# A nanobody against a bacterial RelE/ParE family toxin

The target is a type II toxin-antitoxin system RelE/ParE family toxin: MSYTIVYYSEAVQEEIRALPATLLARYFCLTDRMEEYGANLGYPHTEAFGDGLFELRLKGVEGIARVFYCTLVGKRIVMLHGFVKKSPKTPPKERRIAEARMKEIKNANSR

The starting nanobody, numbered sequentially like the target: DVQLQASGGGSVQAGGSLRLSCVASQNILLFFAMGWYRQVPGSQRERVALINDKIILYAGSVEGRFTISRDNAKNSIYLQMNNLKPEDSAVYYCRAQRVPSYWGQGTQVTVSS

Folding the sequences together gives this model.
Amino acid sequence: MSYTIVYYSEAVQEEIRALPATLLARYFCLTDRMEEYGANLGYPHTEAFGDGLFELRLKGVEGIARVFYCTLVGKRIVMLHGFVKKSPKTPPKERRIAEARMKEIKNANSR
Amino acid sequence: DVQLQASGGGSVQAGGSLRLSCVASQNILLFFAMGWYRQVPGSQRERVALINDKIILYAGSVEGRFTISRDNAKNSIYLQMNNLKPEDSAVYYCRAQRVPSYWGQGTQVTVSS
Repeated sequence: MSYTIVYYSEAVQEEIRALPATLLARYFCLTDRMEEYGANLGYPHTEAFGDGLFELRLKGVEGIARVFYCTLVGKRIVMLHGFVKKSPKTPPKERRIAEARMKEIKNANSR
Repeated sequence: DVQLQASGGGSVQAGGSLRLSCVASQNILLFFAMGWYRQVPGSQRERVALINDKIILYAGSVEGRFTISRDNAKNSIYLQMNNLKPEDSAVYYCRAQRVPSYWGQGTQVTVSS
């Protein structure tokens, strides 16, 4: 495998585990491809959210979810924040959580 | 750290069956997911099956022929492989996903026509 998926924390992994089953199955299928091909799977699976932040788009019978992530050196993909989408637009709170975690991770790894 | 020991590989004629086992050194309820991957020399590993509390997934090429299961009391997962084909020949690895993921050493499966 060319890329490694890591998690900001065990709590983030549990956020994703709590997703409904069809969305969780989609998560595993898409992240399997990310481990092989890298962070950018392209439309409609992934999208740049701005400022170096990316999101994984999950859609299924139970609804819609998003998982924010970023890339680090050494072919690492860091999962930052997952949530079920309740409106057409991502709530600013969810983006702020992911941005704060991304900043922390990049600061810790840029030294 | 987590140790994973895969076993049960071997040689079999096409149409035959094998059962792979993977024993973890820690409680498998703690893992986000566990699964079986396979690799042919010169190729990347491919996921064959995955299991957790909510879902079971199979690669399209093995669906209907392979069954993943787990035994929490034995800290083990299994892969029952039926109706084996020569293209199923590979080294099979078990994986436990957490932060980070852990890999077993692998077990060879060889299917002759």

Every structure and effect on binding here is a computed estimate, and none has been measured.

## The loops facing target E10 and R17

Where does the F32P + R95W + R98Q mutant stand relative to the starting design? It is predicted to fall far behind, with no reliable binding pose. In CDR1, F32 had nestled among target Y7, Q13, I16, R17, L24, Y27 and F28. In CDR3, R95 and R98 had formed salt bridges with target E35 and E10. Losing a large ring and both charges could explain the result, but the blame cannot be divided.

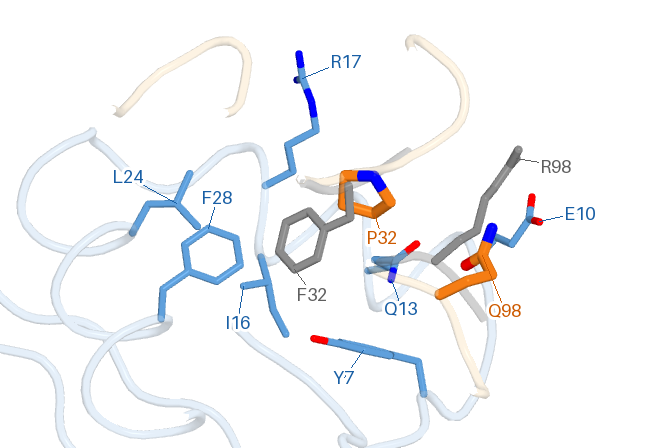
F32P and R98Q, laid onto the earlier pose near target Y7, E10, R17 and F28, with old side chains gray, new ones orange and target residues blue. The close-ups each come from a single predicted structure, whose polar contacts are dashed; the text follows the consensus of the predictions, so the two can differ.

How does D53E + R98G + S101P compare with the running best? Its predicted affinity is higher, and it becomes the running best. In CDR2, E53 keeps the salt bridge to target R17. G98 gives up the one to target E10, only grazing Y7 and Q13, while position 101 makes no lasting contact either way. Elsewhere, binder L29 and Q44 gain hydrogen bonds to target R17 and S2. Glycine and proline may reshape CDR3 helpfully, though no substitution is isolated.

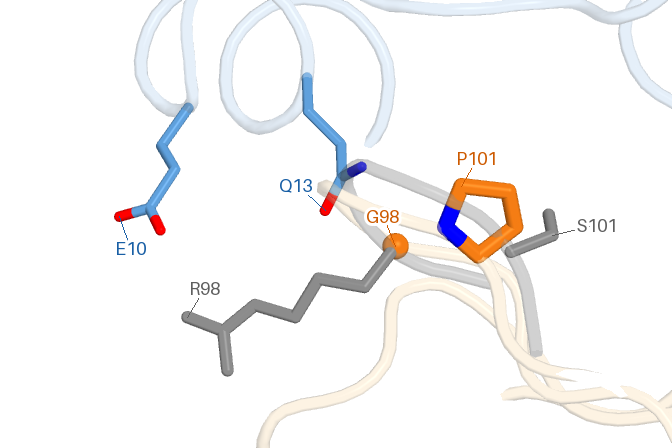
R98G and S101P, with target E10 and Q13.

## CDR2 and the target's helical face

Is K54Y + I55M + R95N going to bind worse? Yes, far worse by prediction, and no convincing complex emerges. Binder K54 had hydrogen-bonded to the backbone of target R17, A18 and L19, where a lysine's amine suits exposed carbonyls. I55 had rested on target A21, L24, A25 and F28, and R95 had paired with target E35. Tyrosine and asparagine lack the positive charges, a plausible cause of the loss.

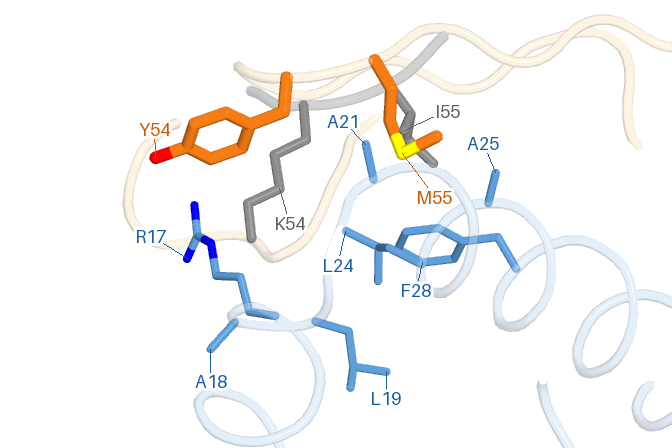
K54Y and I55M, laid onto the earlier pose beside target R17, A18, L19, L24 and F28.

Where does I55→V stand against the running best? It comes out ahead in the prediction and is carried forward. One carbon shorter, valine still covers target L24, A25 and F28, while binder K54 takes over the contact with A21. The smaller side chain may let CDR2 settle more comfortably against the helix.

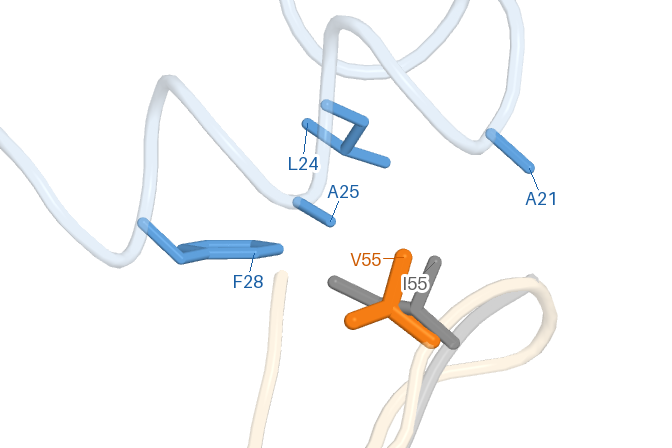
I55→V against target A21, L24, A25 and F28.

How does F31L + E53D + V55I + P101S compare? Its computed affinity falls far short of the running best. L31 keeps its backbone hydrogen bond to target R17, but the shorter D53 hardly reaches that arginine. I55 regains target A21, and position 101 stays clear of the target. The hydrogen bonds from binder L29 and Q44 disappear. Restoring isoleucine undoes a predicted gain, which probably contributes, though it need not explain the whole drop.

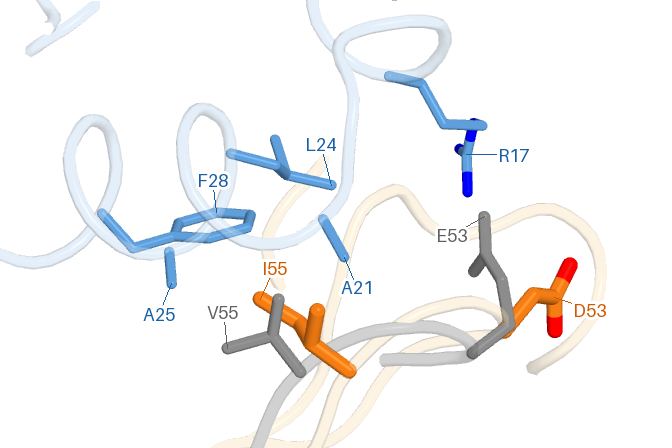
V55I and E53D, with target R17, A21, L24, A25 and F28.

## CDR1 and CDR3 around target Y7

Is L30S + F32L + A33Y + P100Y going to bind worse? No, it is predicted to bind better, and all four substitutions enter the running best. L32 holds target Y7, I16, R17 and F28, a smaller footprint than phenylalanine's. Y33 meets target F28 as alanine did, and S30 remains peripheral.

In CDR3, Y100 reaches target V6, where proline had no stable contact. Binder Q97 now hydrogen-bonds to the backbone of target I5, and V99 bonds backbone to backbone with target Y7. This grip on the target's strand may outweigh the hydrogen bonds lost at binder L29 and K54, but the credit belongs to the set.

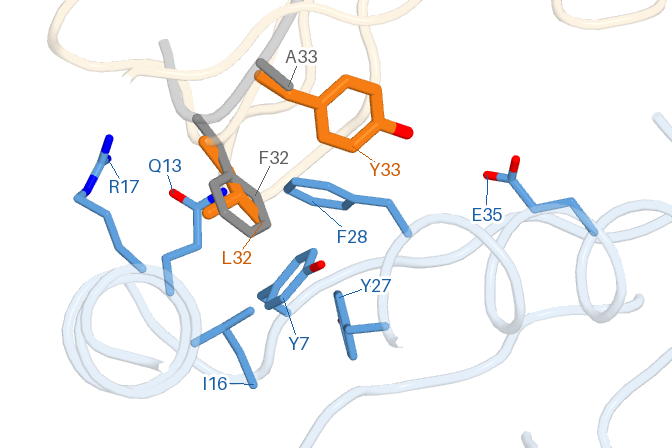
F32L and A33Y, with target Y7, I16, R17, F28 and E35.

Where does L29M + S30D + G98Y + Y100I stand? It is modelled as level with the running best, which stays. Y98 lies against target E10 and hydrogen-bonds to it, replacing glycine's backbone bond to target Q13. D30 gains a backbone bond to target R17, M29 only brushes that residue, and I100 covers target V6 as tyrosine did. These positions seem tolerant, unless gains and losses cancel.

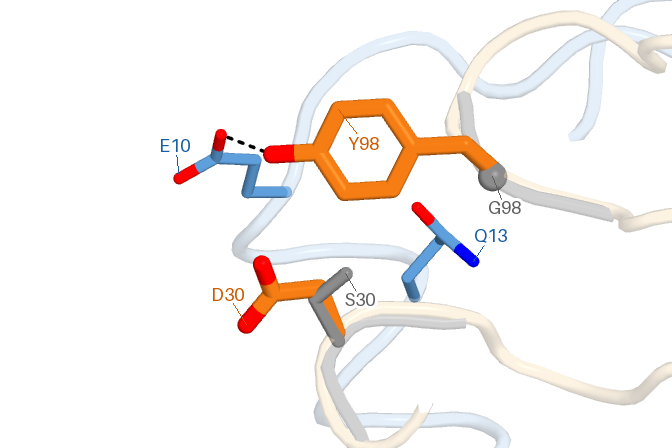
G98Y and S30D near target E10 and Q13.

How does E53→D alone compare with the running best? The predicted affinities match closely, and glutamate stays. Here aspartate keeps the salt bridge to target R17, although it barely reached in F31L + E53D + V55I + P101S. Either acid can evidently serve, depending on its surroundings.

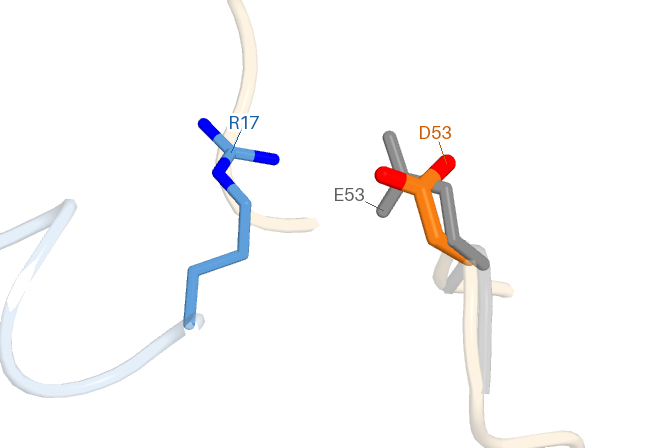
E53→D beside target R17.

Is L29S + L32F + V99I + P101A going to bind worse? No, about equally in the model, so it is not adopted. F32 adds target Q13 and Y27 to leucine's contacts, and I99 keeps the backbone bond to target Y7 while adding S9. However, A101 loses proline's contact with target T4, S29 drifts away from target R17, and binder F31 and Q97 each lose a hydrogen bond. The wider hydrophobic footprint brings no net gain in this combination.

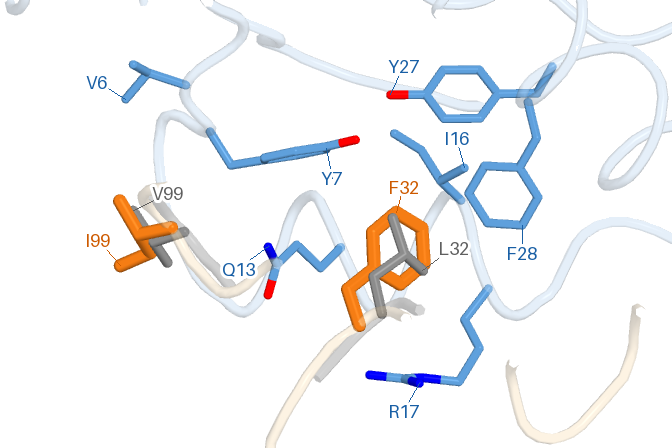
L32F and V99I, with target V6, Y7, Q13, I16 and F28.

Where does S30→R stand against the running best? The two are predicted to be level, and serine stays. Serine only skims target Q13 and R17, whereas arginine forms a salt bridge with target E10 and a backbone hydrogen bond with R17. At the rim, the cost of shedding water and fixing a flexible side chain may offset these bonds.

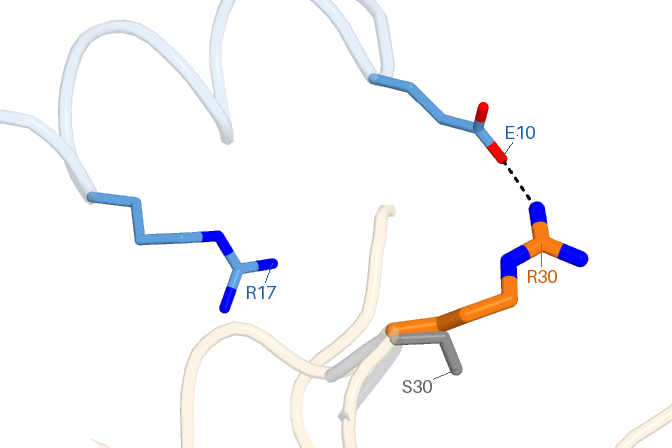
S30→R with target E10 and R17.

## The polar borders of the hydrophobic patch

How does N52L + K54I + R95I + G98I compare? It is expected to fall far short, and the model cannot place it with confidence. Binder N52 had lain against target F28, K54 had bonded to the backbone of target R17 and L19, and R95 had paired with target E35. G98 had a backbone bond to target Q13. The hydrophobic replacements cannot supply the side-chain bonds of K54 and R95, which may be the main cost.

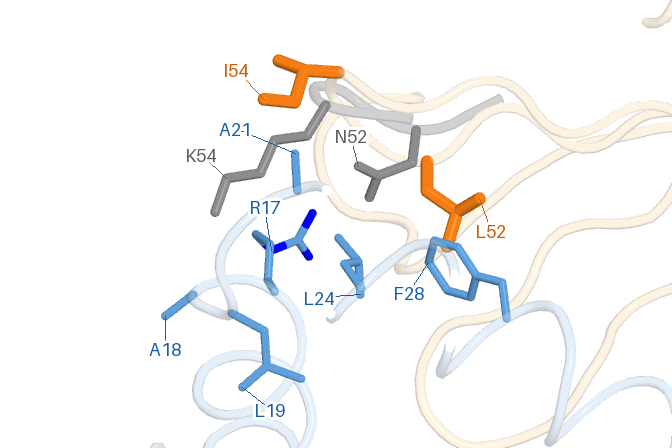
K54I and N52L, laid onto the earlier pose near target R17, L19, L24 and F28.

Is V55→E going to bind worse? No, predicted binding is about equal, and valine remains. Glutamate keeps target A21, A25 and F28 but loses L24, while binder L57 picks up F28. Its carbon stem may do the packing while its charge faces water. The contacts do not clearly explain why both glutamate and valine suit a position where isoleucine does less well.

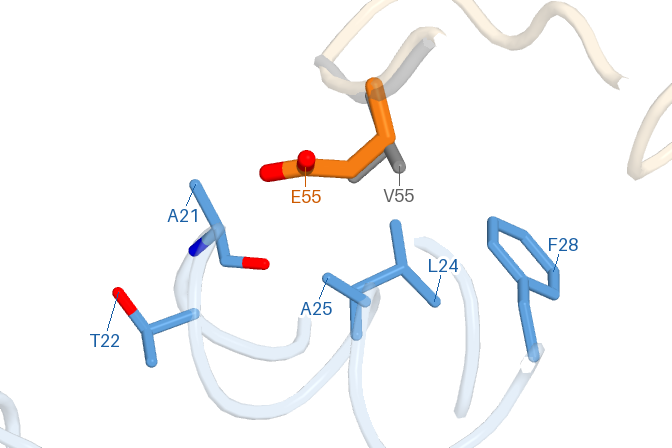
V55→E beside target A21, L24, A25 and F28.

Where does G98→E stand? It is computed to be level with the running best and is not kept. The backbone hydrogen bond to target Q13 survives, but the new carboxylate sits near the like-charged target E10. Water may screen that repulsion, which fits the lack of any clear charge preference at position 98.

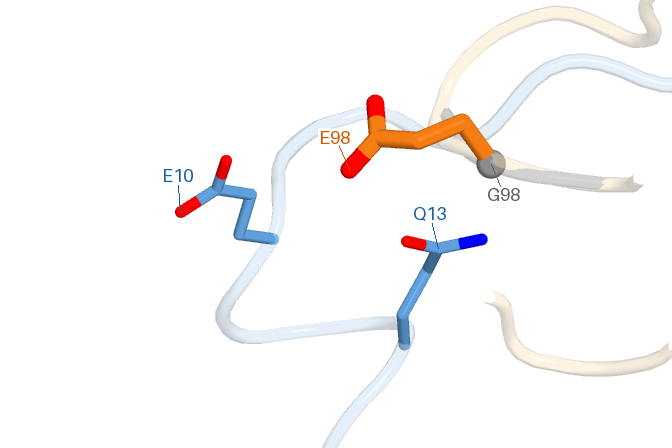
G98→E near target E10 and Q13.

## Around target E35

How does F31N + K54L + R95E + Q97R compare with the running best? Its predicted affinity is far lower. E95 places a negative charge beside target E35. R97 takes over that salt bridge and keeps the bond to target I5, but loses glutamine's contacts with target Y7 and Q13. L54 cannot make lysine's hydrogen bonds to the target backbone, while N31 preserves the backbone bond to target R17. The relocated salt bridge apparently cannot make up for these losses.

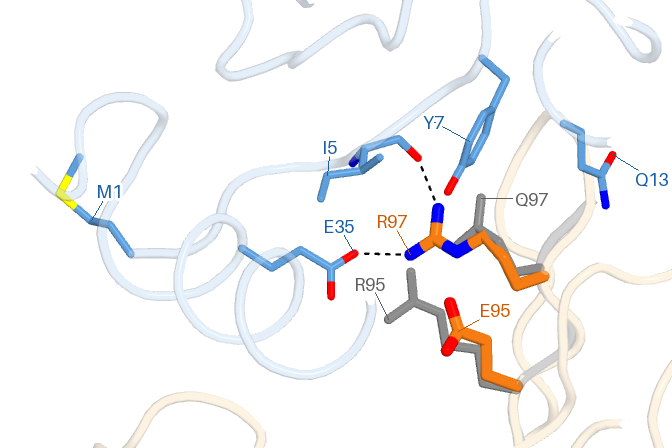
Q97R and R95E, with target M1, I5, Y7, Q13 and E35.

Is Y33K + L50F + R95G going to bind worse? Yes, the prediction is plainly worse. K33 still touches target F28, but F50 meets target D32 instead of F28, and G95 leaves target E35 without its partner. Binder R47 trades a hydrogen bond to the backbone of target F28 for a salt bridge with D32. K54 is intact here, which strengthens the suspicion that losing the charge at 95 matters, though the changes around F28 may also contribute.

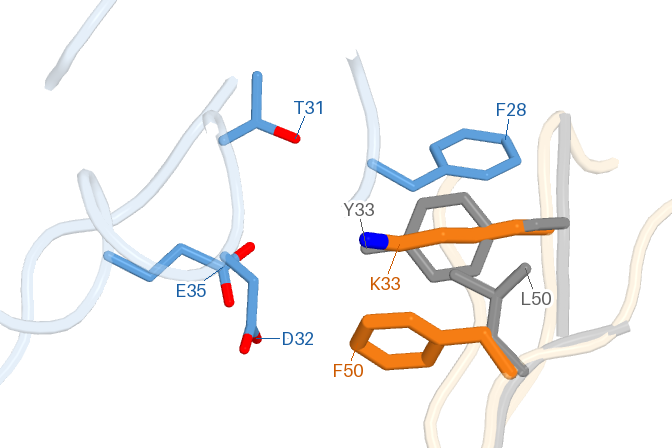
Y33K and L50F, with target F28, T31, D32 and E35.

Where does R95→K stand against the running best? It is predicted to be level, so arginine stays. Lysine preserves the salt bridge to target E35, although binder Y37 loses contact with target M1. Every mutant lacking a positive charge at 95 fares worse, always alongside other substitutions, so the charge probably matters more than which residue carries it.

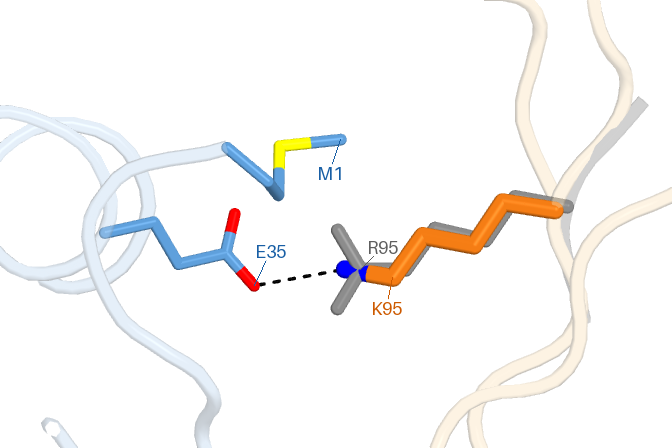
R95→K with target M1 and E35.

## What this target wants

The best design overall carries L30S + F32L + A33Y + D53E + I55V + R98G + P100Y + S101P. It has a confidently modelled interface and is predicted to bind far better than the start.

Its sequence: DVQLQASGGGSVQAGGSLRLSCVASQNILSFLYMGWYRQVPGSQRERVALINEKVILYAGSVEGRFTISRDNAKNSIYLQMNNLKPEDSAVYYCRAQGVYPYWGQGTQVTVSS

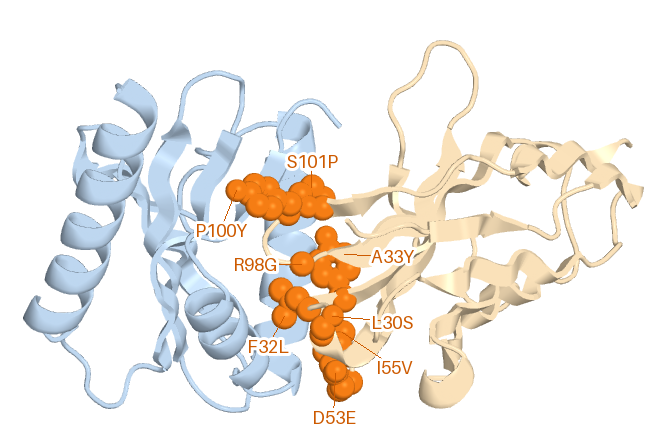
The final complex, with the target pale blue, the binder pale orange and side chains that differ from the start as orange spheres.

The predictions favor covering the hydrophobic patch around target Y7, I16, L24 and F28. Leucine or phenylalanine serves at binder position 32, with Y33 and L50 against target F28. At 55, valine is preferred to isoleucine, and glutamate is tolerated.

Around that patch, they favor arginine or lysine at binder 95 for target E35, an acid at 53 for target R17, and lysine at 54 for the target backbone at R17 and L19. The case for K54 is less certain, since it only ever changes together with R95. They also favor CDR3 lying along the target's strand, with Q97 and V99 bonding to its backbone and tyrosine or isoleucine at 100 covering target V6.

The changes to avoid, by prediction, are removing the positive charge at 95 and, more tentatively, replacing K54 with a hydrophobic residue or putting proline at 32. Extra bonds to target E10 from binder positions 30 or 98 bring no computed gain.